# Nanobody variants against a MerR family transcriptional regulator

The target is a MerR family transcriptional regulator from the Bacteroidota/Chlorobiota group.

Target sequence: MPYKEREISKKYYSIGEVAEKLDLNTSLIRFWESEFEILNPKKNKKGLRKYTQKDIEIIEKIYHLLKKQGFTIDGAKKAFKRKEETDSETFQSQLENIKNRLLEIRKKI

Starting nanobody, numbered sequentially along the chain: EVQLLESGGGEVQPGGSLRLSCAASGFTVGTSVVHWYRQAPGKQREWVSTIASDGFPLYASSVKGRFTISRDNAKNTLYLQMSSLRAEDTAVYYCAKYSEPPDDEKDTVYWGQGTLVTVKP

Every structure and outcome here comes from a computational prediction, and none is measured in an assay.

## Trial 1: Y98F

With Y98F, in the binder's CDR3, predicted affinity increases. Tyr98 lies against Ser27, Arg30 and Phe31 of a target helix and hydrogen-bonds to its Ser34. Phe98 stays against Arg30 and Phe31 and meets Ser34 through simple packing, which suggests that the ring is the useful part and the hydroxyl is dispensable. This variant becomes the current lead.

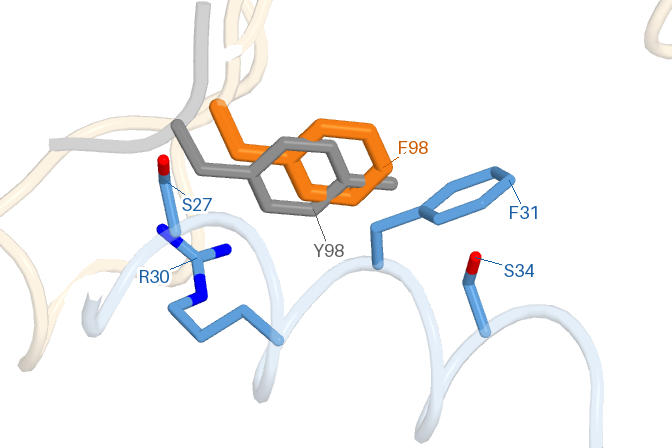
Y98F is shown with the old side chain in gray, the new one in orange, and target residues Ser27, Arg30, Phe31 and Ser34 in blue. Dashes in these pictures mark polar contacts in a single prediction; the text counts only contacts that most of the models share.

## Trial 2: T50V+D54G

The CDR2 pair T50V+D54G is predicted to bind worse than the current lead. Val50 gives up the threonine's faint contact with target Phe31, and Gly54 cannot make the aspartate's salt bridge to target Lys67. Hydrogen bonds appear elsewhere, but binder Phe98 and Ser99 both lose contacts with target Arg30. The missing salt bridge is a plausible cause, although neither mutation is tested alone. Both are dropped.

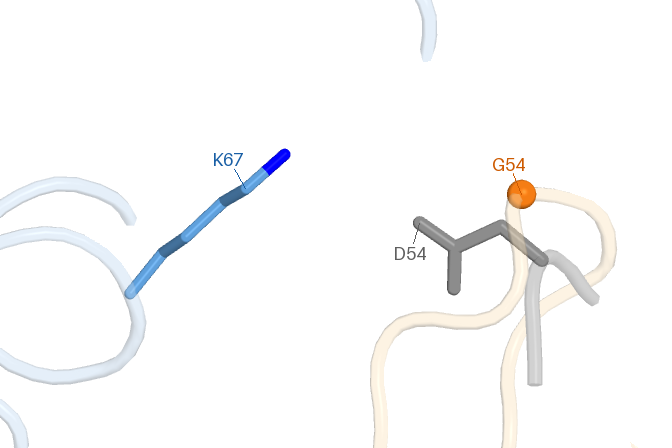
D54G is shown beside target Lys67.

## Trial 3: F56D

Computed binding goes down with F56D, also in CDR2. Phe56 rests against target Lys67, and Asp56 forms a salt bridge with that lysine instead. A lysine offers a long hydrocarbon stem as well as a charge, and binder Asp54 already pairs with the charge, so a ring covering the stem is probably worth more than a second carboxylate. Phe56 stays.

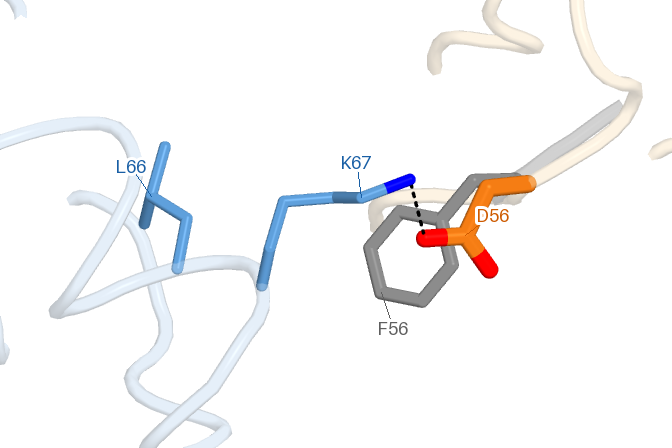
F56D is shown with target Leu66 and Lys67.

## Trial 4: F98S+E100Q

With F98S+E100Q in CDR3, predicted binding is reduced. Ser98 only grazes target Ser27, where the phenylalanine covers Arg30, Phe31 and Ser34. Binder Glu100 hydrogen-bonds to target Asn25 and Ser27; Gln100 keeps the bond to Ser27 and adds a backbone bond to Thr26. Binder Asp107 also loses its salt bridge to target Lys43. Removing the ring looks like the larger cost, but the two effects cannot be separated. The current lead is retained.

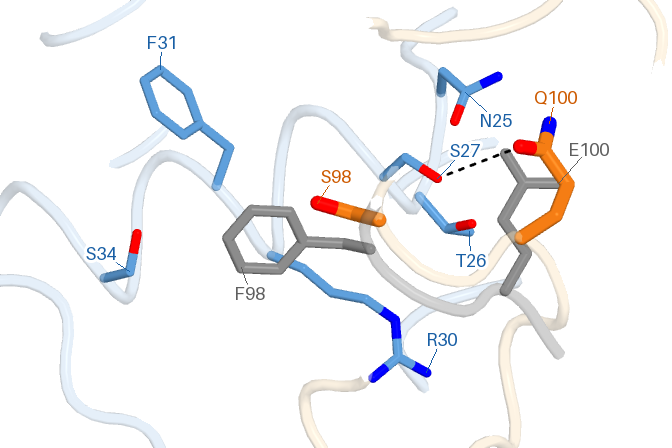
F98S and E100Q appear with target Asn25, Thr26, Ser27, Arg30, Phe31 and Ser34.

## Trial 5: V33H

V33H, in CDR1, decreases predicted affinity. His33 touches the same target residues as Val33, namely Asn25 and Leu28. Elsewhere, binder Trp47 gains contact with target Glu35, while binder Ser61 loses a hydrogen bond to target Thr72. These contacts do not clearly explain the result, though a larger, polar ring may suit the leucine less well. The valine is kept.

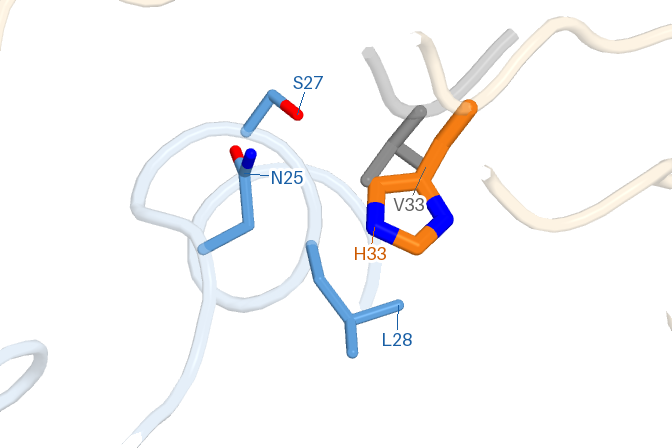
V33H is shown with target Asn25, Ser27 and Leu28.

## Trial 6: V33Y

At the same position, V33Y is predicted to bind worse. Tyr33 still meets target Asn25 and Leu28, and the framework gains contacts with target Glu35 and Asp74. CDR2 loses its hold, however: Asp54 and Phe56 part from target Lys67, and Leu58 from target Leu66. Taken with the histidine, this suggests a site suited to a compact side chain, and Val33 remains.

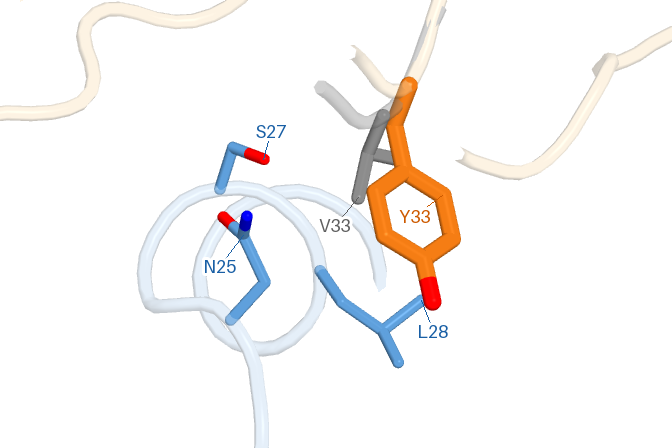
V33Y is shown with target Asn25, Ser27 and Leu28.

## Trial 7: D107Y

For the CDR3 mutation D107Y, computed binding goes down. Asp107 forms salt bridges with a basic cluster on the target, made of helix residue Arg30 and loop residues Lys43 and Arg49. The tyrosine variant cannot be placed reliably, so its contacts are unknown. Losing the negative charge is a reasonable explanation, and the mutation is not kept.

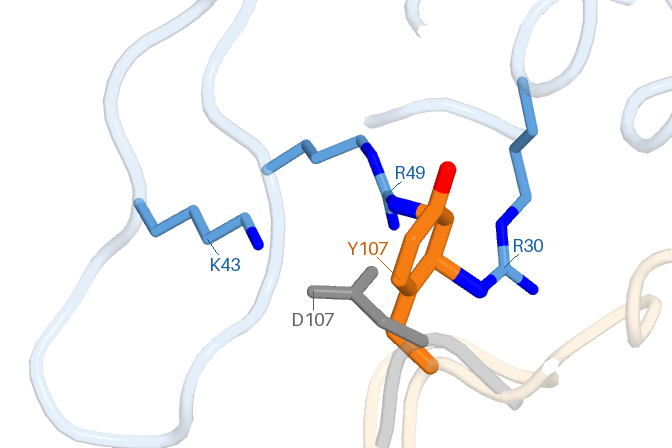
D107Y is shown with target Arg30, Lys43 and Arg49.

## Trial 8: T108Q

T108Q leaves predicted binding essentially unchanged. Thr108, in CDR3, makes a backbone hydrogen bond to target Arg30, whereas Gln108 only brushes that arginine. The bond apparently contributes little, and the current lead keeps its threonine.

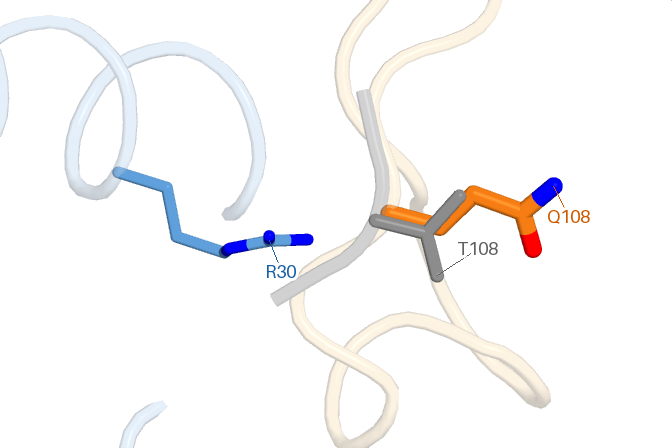
T108Q is shown next to target Arg30.

## Trial 9: Y59S+F98D

With Y59S+F98D, predicted affinity decreases sharply. In the current lead, CDR2 residue Tyr59 has only marginal contact with target Thr72, while Phe98 lies across target Arg30, Phe31 and Ser34. The modelled complex of the variant is too uncertain to interpret. Putting a small charged group in place of the ring beside Phe31 is the likelier problem, though Y59S may contribute. Neither is carried forward.

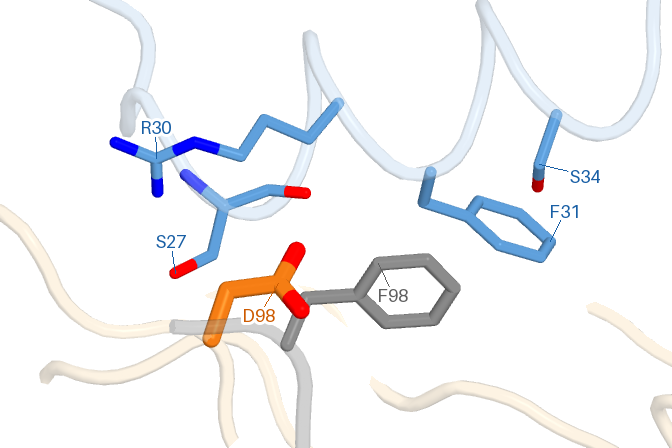
F98D is shown with target Ser27, Arg30, Phe31 and Ser34.

## Trial 10: H35Y

H35Y, in CDR1, is predicted to bind far worse. His35 sits against target Phe31, a ring that binder Trp47 and Phe98 also contact. No dependable arrangement emerges for the tyrosine variant, so crowding around Phe31 is only a possible explanation. His35 stays.

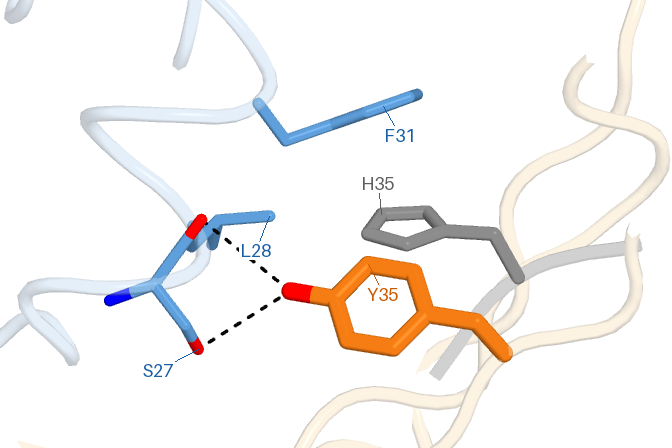
H35Y is shown with target Ser27, Leu28 and Phe31.

## Trial 11: F98L+D104L

The CDR3 pair F98L+D104L reduces predicted binding. Leu98 keeps contact with target Arg30 but not with Phe31 or Ser34. Binder Asp104 has a backbone hydrogen bond to target Arg49, whereas Leu104 merely skims the target loop from Gly47 to Arg49. Binder Ser99 and Thr108 also lose hydrogen bonds to Arg30. Hydrophobicity alone may not replace a flat ring at position 98, though the second mutation clouds that inference. The current lead stands.

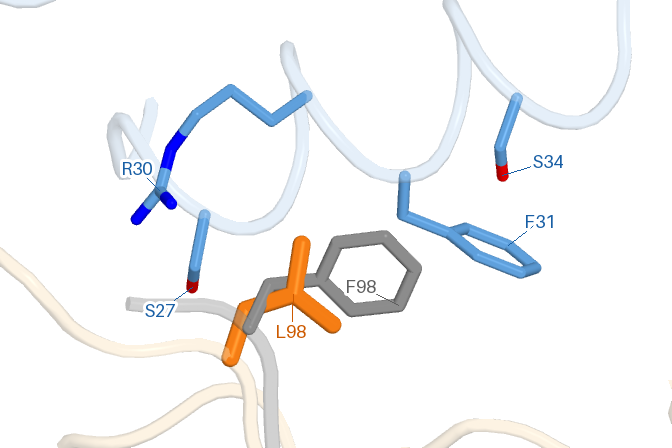
F98L is shown with target Ser27, Arg30, Phe31 and Ser34.

## Trial 12: D107N

Predicted affinity decreases with D107N. Asn107 hydrogen-bonds to target Arg30 and Arg49, but the salt bridges to those residues and to Lys43 are gone. Because asparagine is nearly the same size and shape as aspartate, this is the cleanest indication that the charge itself matters here. Asp107 is retained.

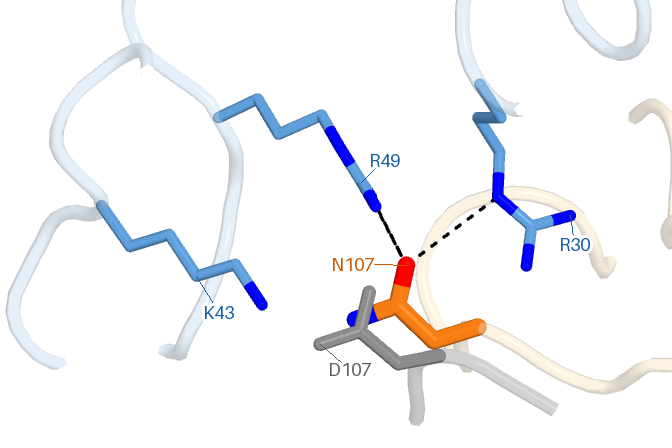
D107N is shown with target Arg30, Lys43 and Arg49.

## Trial 13: E100D

With E100D, computed binding stays about the same. Glu100 hydrogen-bonds to target Asn25 and Ser27, which the shorter Asp100 scarcely reaches. Meanwhile, binder Trp47 and Thr50 settle against target Glu35 and Phe31, respectively. Either those gains offset the loss or the hydrogen bonds are worth little. The current lead keeps Glu100.

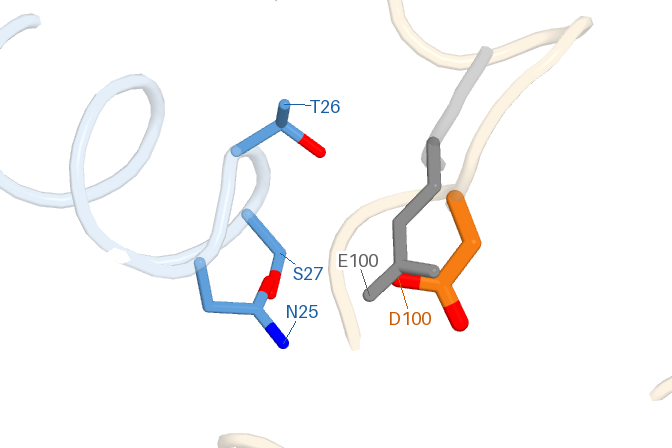
E100D is shown with target Asn25, Thr26 and Ser27.

## Trial 14: H35Y+D107E

H35Y+D107E is predicted to bind worse than the current lead. Tyr35 contacts target Phe31 and hydrogen-bonds to the backbone of target Ser27, but binder Phe98 comes away from Arg30 and Phe31. Glu107 keeps a salt bridge to target Arg30 and loses those to Lys43 and Arg49.

The tyrosine may be displacing Phe98, and the longer acid may fit the basic cluster less well. The contacts do not explain why the pair costs less than H35Y alone. Both mutations are set aside.

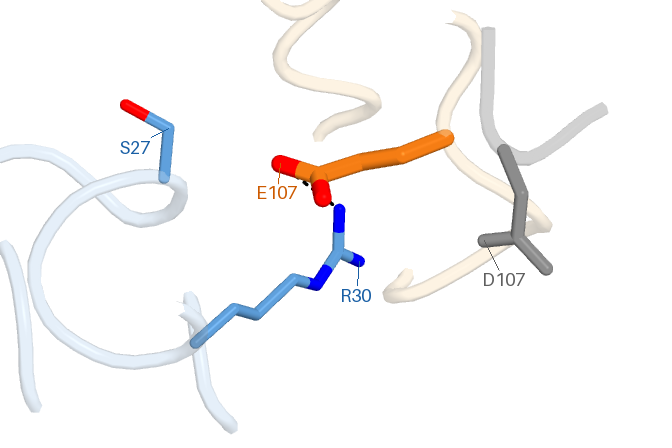
D107E is shown with target Ser27 and Arg30, the old binder being superimposed on the new pose.

## Trial 15: P101D

With P101D, in CDR3, computed binding goes up by a large margin. Pro101 leans on target Thr26, whereas Asp101 makes a backbone hydrogen bond to target Arg30. Its neighbours adjust: binder Ser99 trades a hydrogen bond to Arg30 for packing against it, and Glu100 gains a backbone bond to Thr26. The bonds from binder Thr108 to Arg30 and from Ser61 to target Thr72 are lost.

Proline restricts the backbone, so replacing it may let the loop fit the helix better. Extra negative charge near the arginine could also help, although Asp101 forms no salt bridge in the model. This variant, Y98F+P101D, becomes the current lead.

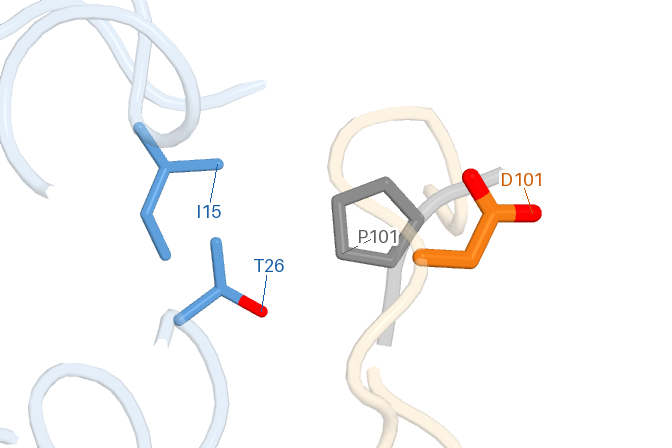
P101D is shown with target Ile15 and Thr26.

## Trial 16: T50W

T50W, in CDR2, greatly reduces predicted binding. Thr50 is only just in contact with target Phe31, while Trp50 presses against both Leu28 and Phe31, and binder Ser61 regains its hydrogen bond to target Thr72. Those added contacts do not account for the drop. The indole may simply be too bulky for a space shared with other binder side chains. Thr50 stays.

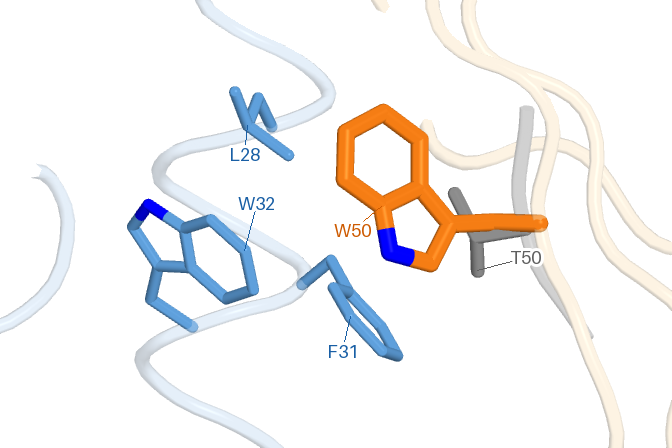
T50W is shown with target Leu28, Phe31 and Trp32.

## Trial 17: A52L+E105R

With A52L+E105R, predicted binding is improved. In CDR2, Ala52 has no consistent contact with the target, whereas Leu52 reaches target Leu28. In CDR3, Arg105 keeps the glutamate's contact with target Leu48 and adds a hydrogen bond to the backbone of target Lys46. Binder Asp104 gains a backbone bond to target Arg30 as Ser99 loses its packing there.

Both the nonpolar contact between leucines and the new hydrogen bond could help, and the trial does not tell them apart. The pair is carried forward.

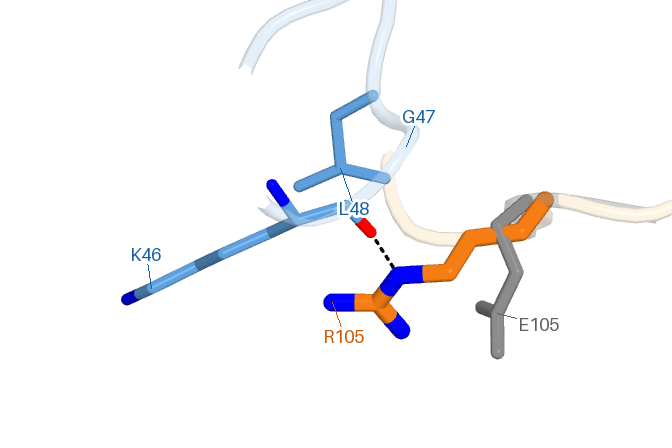
E105R is shown with target Lys46, Gly47 and Leu48.

## The design with Y98F+P101D+A52L+E105R

The best design of the series carries Y98F+P101D+A52L+E105R. It is predicted to bind far better than the starting nanobody, and its interface is modelled with confidence.

Final sequence: EVQLLESGGGEVQPGGSLRLSCAASGFTVGTSVVHWYRQAPGKQREWVSTILSDGFPLYASSVKGRFTISRDNAKNTLYLQMSSLRAEDTAVYYCAKFSEDPDDRKDTVYWGQGTLVTVKP

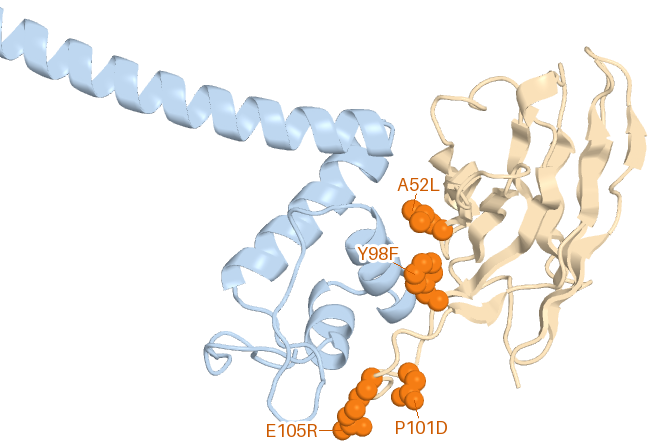
The whole final complex is shown with the target in pale blue, the binder in pale orange, and side chains that differ from the start as orange spheres.

## What this target wants from a binder

The predictions favor a close fit around target Leu28, Arg30 and Phe31. On the binder, that means a phenyl ring at position 98, histidine at 35 with framework Trp47 also meeting Phe31, and compact residues such as Val33 and Thr50. Larger rings at 33, 35 or 50 lower computed binding, even when they add contacts.

The target's basic residues call for particular partners. Aspartate is favored at binder position 107, where it bridges target Arg30, Lys43 and Arg49. Target Lys67 appears best served by an acid at binder position 54 and a ring at 56. Variants that remove either acid, or the ring at 56 or 98, are all predicted to bind worse, though the losses at 54 and 98 are seen only in paired mutations.

The largest predicted gain comes from aspartate in place of proline at binder position 101. Leu52 and Arg105 are favored as a pair, reaching target Leu28 and the loop around Lys46. Binder positions 100 and 108 accept the modest changes tried, with little effect on predicted affinity.